# Reshaping a nanobody's interface with CbiX

The target is CbiX, a cobalamin biosynthesis protein from Desulfovibrionales, and the binder is a nanobody.

Target sequence: MKKTGMIVLGHGSRRREAARQFEEMVRRVAGSLPQVVVVPAFFSLGQPDLPTQVQILESHGCGRIVIMPYFLYNGVHIEKDIPALLAELERRYPHLDFVLQPTLENDPAMERLVLERLQDAITL

Starting nanobody: EVQLVESGGGVVQPGRSLRLSCAASGFTFSDSDMHWVRQAPGKGLEWIGYISPGGNPQYNPSLKSLVTISRDDSTNTLYLQMNSLRAEDTAIYYCAKTDFPVASPSAIDFLDYWGKGTLVTVSS

A model of the two together, with the target as the first chain:
Amino acid sequence: MKKTGMIVLGHGSRRREAARQFEEMVRRVAGSLPQVVVVPAFFSLGQPDLPTQVQILESHGCGRIVIMPYFLYNGVHIEKDIPALLAELERRYPHLDFVLQPTLENDPAMERLVLERLQDAITL
Amino acid sequence: EVQLVESGGGVVQPGRSLRLSCAASGFTFSDSDMHWVRQAPGKGLEWIGYISPGGNPQYNPSLKSLVTISRDDSTNTLYLQMNSLRAEDTAIYYCAKTDFPVASPSAIDFLDYWGKGTLVTVSS
Repeated sequence: MKKTGMIVLGHGSRRREAARQFEEMVRRVAGSLPQVVVVPAFFSLGQPDLPTQVQILESHGCGRIVIMPYFLYNGVHIEKDIPALLAELERRYPHLDFVLQPTLENDPAMERLVLERLQDAITL
Repeated sequence: EVQLVESGGGVVQPGRSLRLSCAASGFTFSDSDMHWVRQAPGKGLEWIGYISPGGNPQYNPSLKSLVTISRDDSTNTLYLQMNSLRAEDTAIYYCAKTDFPVASPSAIDFLDYWGKGTLVTVSS
């Protein structure tokens, strides 16, 4: 079985505090997955980017890389830019197995959270 | 150049407490995840925990009640407080760090820089 590394891929932010909060969220999630390494990456605004984290995980012995895009919508990034980048990474690293998870778009858990917050506002 | 120097080890009686220190230099300590790892005689490496730049520690669940990790960014010093020491806590204790901004609890293979270690012997 290949060693698995996991990347939580965010859009990024010009604000260092927002990027740090994203990184802390990833650390909290990683705390629940002690058998695998979990790292953040930034697609547009910040470092490290996706290719950088893939290279780091590969160089540390990962053979399977799971990418979870932390996006609310399947916009141009999800439909075109990330798949194109992933195809390039697959060609560059033919020995790695890549798994791209769905975004948060249309996830029932996210819809349930929205409903709960709206319901709370009705009863306040 | 990255340097990590552990101190505070020695012979200690069972039931006592001990605080280890790690003096760091050659990098921006306040931006780094900092880890503690130990190796008991004849055993493999055992990850103890880390502390994030925000000062939020995470621990190996099997050691969570026995240790406290803290940091002092004003003196670039990482600390490991160990309580109620037992013979099985005899080990070489290392501080360590990754070369990238986020670490997972499973990051032991990703620790790029290590100190020389400090020996703790728990003996009556």

The site has a charged side, where the target's helical residues Glu24 and Arg27 meet the nanobody's CDR1 and CDR2 loops. CDR3 covers a more hydrophobic stretch that includes target Val36, Val37, Ile56 and Leu57, bordered by Lys3 and His60. Numbering runs sequentially along each chain, without an antibody scheme.

All structures and binding outcomes here are predicted, and none is measured. Each mutant is built from and compared with the incumbent, the best design so far. Replacements always belong to the binder.

## 1. p.Gln58Val

Gln58 in CDR2 hydrogen-bonds to the backbone of target Arg27. Replacing it with valine is predicted to impair binding. The mutant has no reliable pose, but valine's short hydrocarbon side chain cannot supply that bond, a plausible cause.

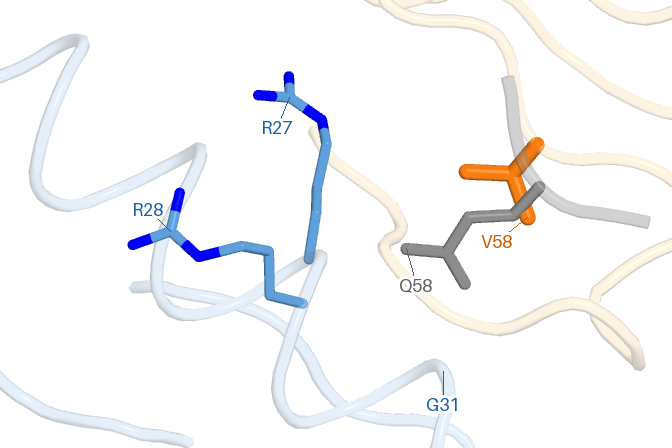
The p.Gln58Val replacement, with the old side chain gray, the new one orange, and target Arg27, Arg28 and Gly31 blue. Each close-up shows one of several predicted models, with close polar atoms joined by dashes; only those that persist from model to model count as bonds in the text.

## 2. p.Phe110Leu

Phe110 in CDR3 rests against target Val37, Leu57 and His60. The leucine variant shows poorer predicted binding, and its placement is uncertain. Leucine is also hydrophobic, so this patch may need the breadth of an aromatic ring.

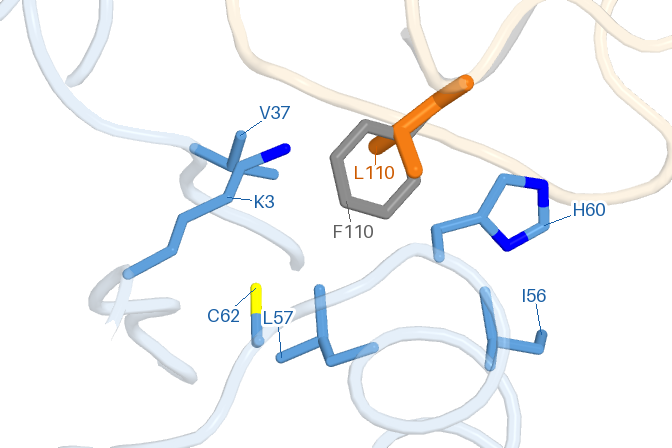
The p.Phe110Leu replacement beside target Val37, Leu57 and His60.

## 3. p.Asn56Thr

Asn56 in CDR2 only grazes target Glu24. On this prediction, threonine would make binding weaker. No dependable pose emerges, and so faint an original contact does little to explain the loss.

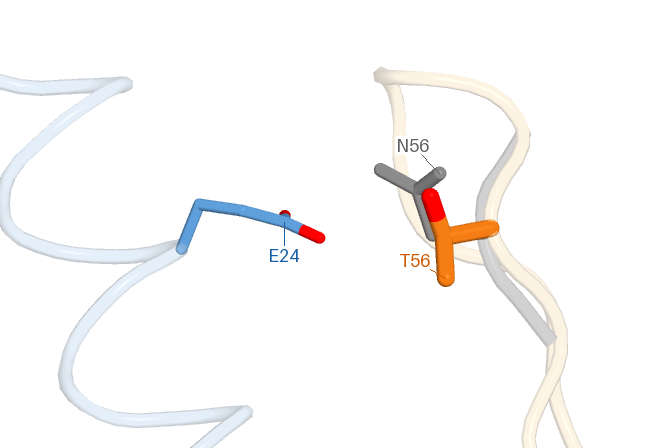
The p.Asn56Thr replacement with target Glu24.

## 4. p.Asp112Asn

Asp112 in CDR3 hydrogen-bonds to target His60. The predicted outcome for asparagine, compared with the incumbent, is a loss. The mutant's contacts are unclear, but asparagine keeps aspartate's shape while dropping its charge, which suggests that the charge matters.

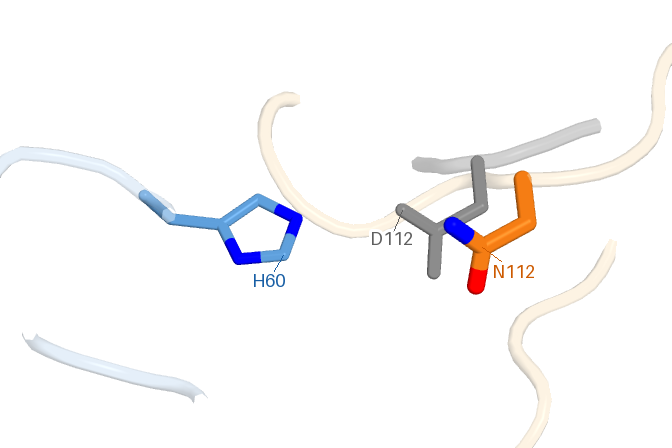
The p.Asp112Asn replacement with target His60.

## 5. p.Ser52Asp

Ser52 in CDR2 hydrogen-bonds to target Glu24 and lies against Arg27. With aspartate here, the complex is expected to form less readily. Its geometry is unresolved, though a carboxylate replacing the hydroxyl would probably repel Glu24.

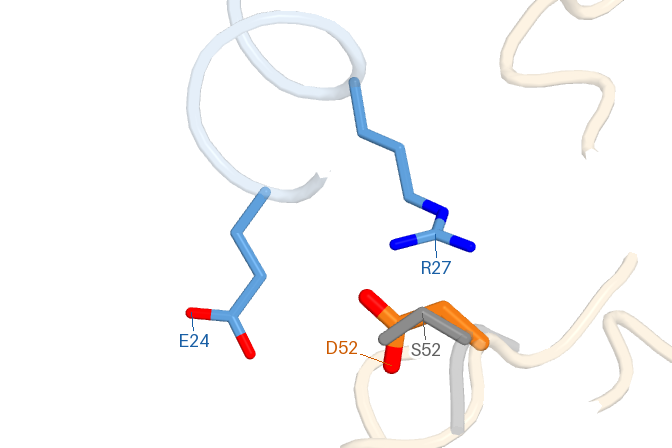
The p.Ser52Asp replacement beside target Glu24 and Arg27.

## 6. p.Tyr50Phe/p.Ser106Ala

Tyr50 in CDR2 leans on target Arg27, while Ser106 in CDR3 hydrogen-bonds to the backbone of target Pro34 and touches Val36. The pair of replacements is predicted to improve binding, and both are carried forward.

Phe50 still meets Arg27. Ala106 gives up the hydrogen bond and nestles against Val36 and Val37, where a methyl group may suit better than a hydroxyl. Neither replacement can be credited separately from this comparison.

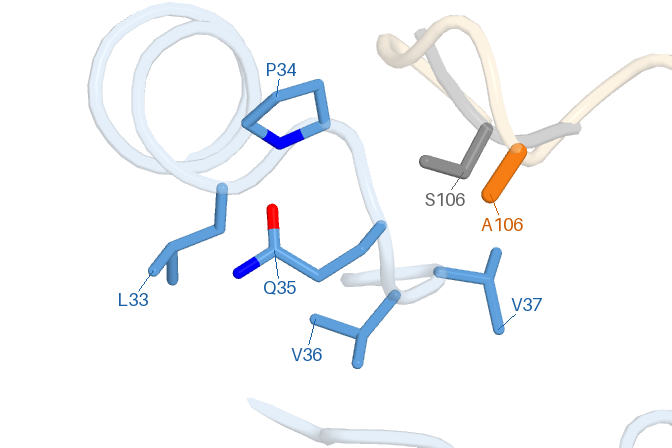
The p.Ser106Ala replacement along target Leu33 to Val37.

## 7. p.Phe110Asn/p.Asp112Gly

Phe110 covers target Val37, Leu57 and His60, and Asp112 bonds to that same histidine. This variant shows far poorer predicted binding and cannot be placed reliably. Removing both ring and carboxylate likely strips away an anchor, consistent with the earlier single replacements.

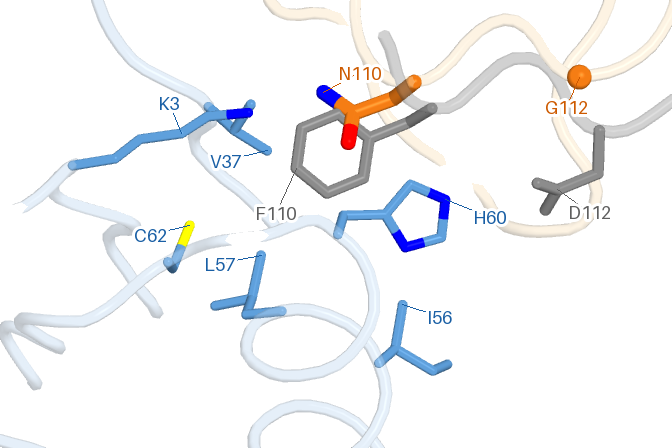
The p.Phe110Asn/p.Asp112Gly replacements near target Val37, Leu57 and His60.

## 8. p.Ser104Gly

Ser104 in CDR3 hydrogen-bonds to the backbone of target Val36. On this prediction, glycine would make binding stronger, and the mutant becomes the incumbent.

Gly104 merely brushes target Ala30. Elsewhere, binder Val102 gains contact with target Val39, while the backbone of binder Gly54 loses its hydrogen bond to target Glu24. Glycine's conformational freedom may let CDR3 settle against the target strand, outweighing the lost bonds.

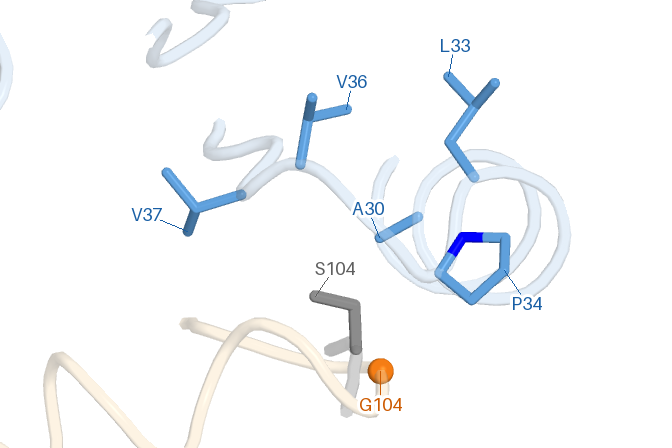
The p.Ser104Gly replacement near target Ala30, Val36 and Val37.

## 9. p.Phe50Tyr/p.Pro101Phe

Phe50 touches target Arg27, and Pro101 in CDR3 sits against target Pro40. Relative to the incumbent, the computed outcome for this pair is a large loss.

Tyr50 keeps the Arg27 contact, and Phe101 spreads across target Glu23, Arg27 and Pro40. Binder Phe100 and Val102 also gain contact with target His60 and Val37, respectively. These added contacts do not explain the loss, which might reflect the restored hydroxyl, the removal of proline's rigidity, or both.

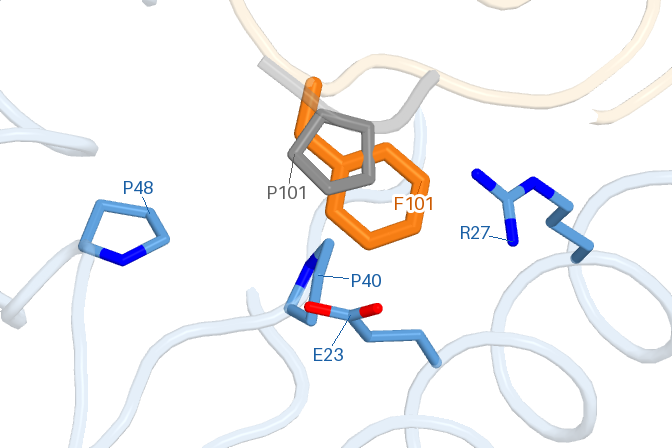
The p.Pro101Phe replacement among target Glu23, Arg27, Pro40 and Pro48.

## 10. p.Phe110Arg/p.Asp112Arg

Phe110 lies on target Val37, Leu57 and His60, with Asp112 bonded to His60. If both become arginine, the complex is predicted to form far less readily.

The binder adopts a different pose. Arg110 forms a salt bridge with target Glu23 and a hydrogen bond to the Gln47 backbone, while Arg112 lands near the like-charged target Arg27. Long cationic side chains presumably fit poorly on the original hydrophobic patch beside target Lys3.

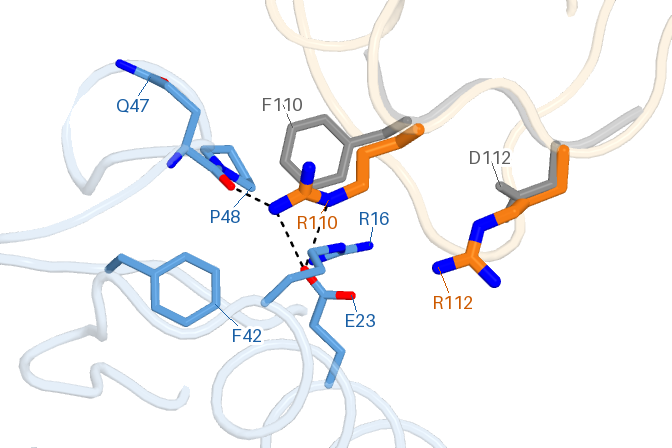
The p.Phe110Arg/p.Asp112Arg replacements, with the old binder overlaid on the new pose, near target Arg16, Glu23 and Gln47.

## 11. p.Pro101Phe

Pro101, which contacts target Pro40, now changes alone. This replacement is expected to impair binding.

Phe101 reaches target Glu23, Val26, Arg27, Val39 and Pro40. Binder Phe100 gains target His60, but both it and Val102 lose target Val39, so the new ring may disturb its neighbors' seating. The loss is milder than in mutant 9, suggesting that Tyr50 adds its own penalty there.

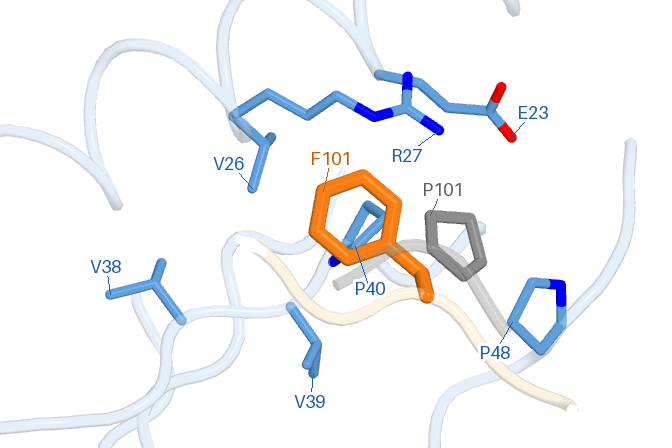
The p.Pro101Phe replacement with target Glu23, Val26, Arg27, Val39 and Pro40.

## 12. p.Asn56Lys

In the current incumbent, Asn56 hydrogen-bonds to target Glu24. The lysine variant shows poorer modelled binding. Despite its opposite charge, Lys56 scarcely meets Glu24, perhaps because its long, flexible chain cannot reproduce the amide's geometry.

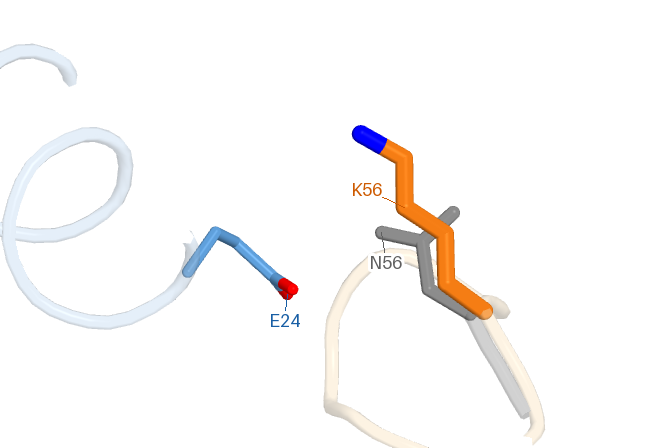
The p.Asn56Lys replacement with target Glu24.

## 13. p.Asn56Thr

Threonine returns, this time replacing an Asn56 that hydrogen-bonds to target Glu24. On this prediction, it would make binding weaker.

Thr56 has no lasting target contact, and binder Val102 loses target Val39. Asparagine seems to offer a reach and shape that neither threonine nor lysine matches.

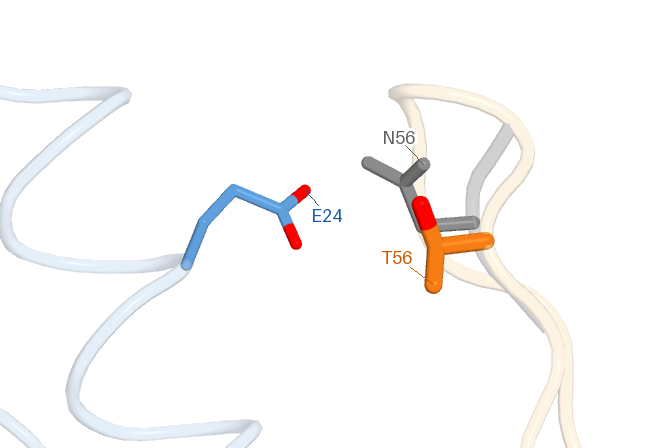
The p.Asn56Thr replacement beside target Glu24.

## 14. p.Phe50Asn

Phe50 rests against target Arg27. The predicted outcome for asparagine, set against the incumbent, is a gain, and the replacement is kept.

Asn50 makes no persistent target contact, so direct interactions do not explain this. One possibility, consistent with the apparent preference for asparagine over phenylalanine over tyrosine, is that less bulk eases crowding around Arg27.

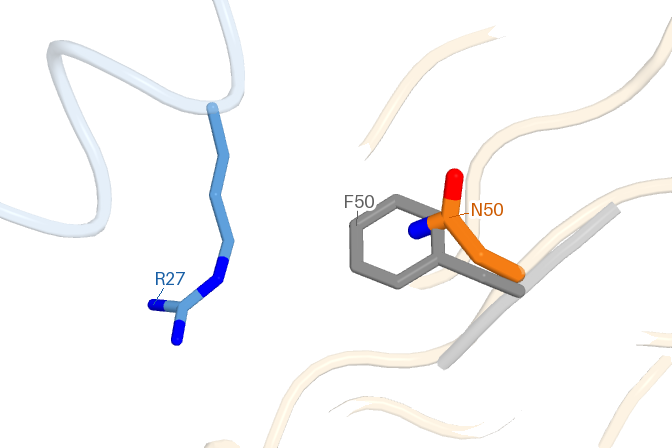
The p.Phe50Asn replacement with target Arg27.

## 15. p.Thr98Ser/p.Pro101Phe

In CDR3, Thr98 has no stable target contact, while Pro101 touches target Pro40. With both replaced, the complex is expected to form about as readily, so the incumbent stays.

Ser98 remains unengaged, and Phe101 meets target Glu23 and Arg27. Binder Phe100 gains target His60, and Pro105 gains target Gly31. However, Phe100 and Val102 leave target Val39, and binder Asp109 loses its salt bridge to target Lys3. These changes may cancel out. Either Ser98 or the inherited Asn50 could account for the better tolerance of Phe101.

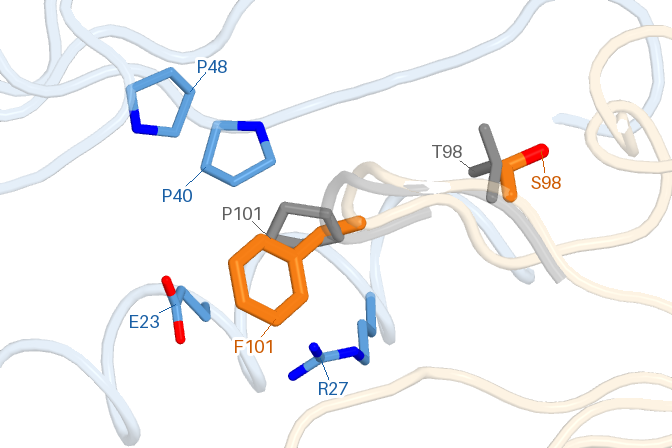
The p.Thr98Ser/p.Pro101Phe replacements with target Glu23, Arg27, Pro40 and Pro48.

## 16. p.Ala107Gly

Ala107 in CDR3 has no sustained contact with the target. Changing it to glycine is predicted to impair binding severely.

Gly107 just skims target Val37, and binder Val102 loses target Val39. Alanine may support the loop's shape, making flexibility costly here even though glycine is favored at position 104.

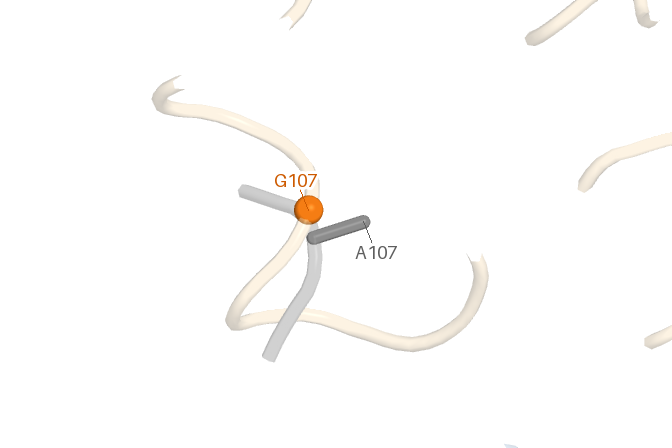
The p.Ala107Gly replacement, with no target residue near enough to draw.

## 17. p.Asn56Ser/p.Phe100Lys

Asn56 hydrogen-bonds to target Glu24, and Phe100 in CDR3 lies against target Val39 and Ile56. The double variant shows much poorer predicted binding and has no trustworthy pose. Serine may fall short of Glu24, and lysine would bring charge to a hydrophobic surface, but their effects cannot be separated.

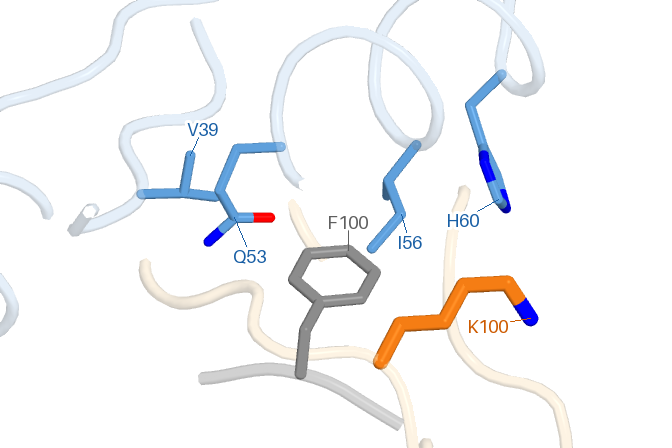
The p.Phe100Lys replacement near target Val39, Gln53, Ile56 and His60.

## What CbiX wants from a binder

The best design is mutant 14, which carries p.Tyr50Asn/p.Ser104Gly/p.Ser106Ala. It is predicted to bind far better than the starting nanobody, with a confidently modelled interface.

Final nanobody: EVQLVESGGGVVQPGRSLRLSCAASGFTFSDSDMHWVRQAPGKGLEWIGNISPGGNPQYNPSLKSLVTISRDDSTNTLYLQMNSLRAEDTAIYYCAKTDFPVAGPAAIDFLDYWGKGTLVTVSS

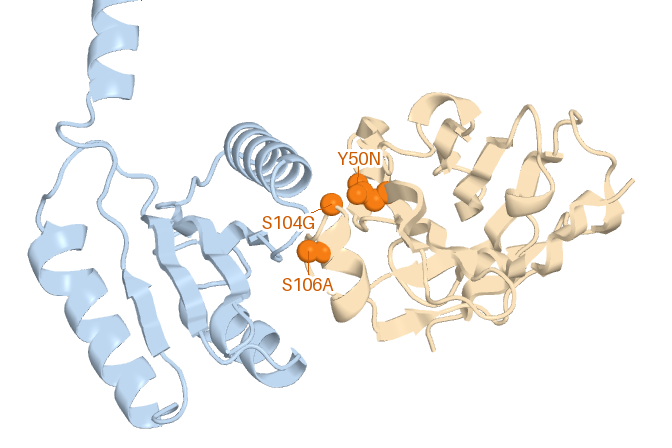
The final complex, with the target pale blue, the binder pale orange, and side chains that differ from the start as orange spheres.

On the charged side, the predictions favor well-placed polar groups. Binder Ser52 and Asn56 hydrogen-bond to target Glu24, while Asp33 pairs with target Arg27 and Gln58 reaches its backbone. On the hydrophobic side, they favor aromatic rings, with binder Phe100 on target Val39 and Ile56, and especially Phe110 on target Val37, Leu57 and His60. The acidic binder residues Asp109 and Asp112 engage target Lys3 and His60 at the border.

Around these anchors, the favored binder residues are compact: Asn50, Pro101, Gly104, Ala107 and, with less direct evidence, Ala106. The predictions argue against an acid at position 52, replacing the amides at 56 and 58, losing the ring at 110 or the negative charge at 112, and glycine at 107. Extra bulk at 101 brings more contact but no predicted benefit.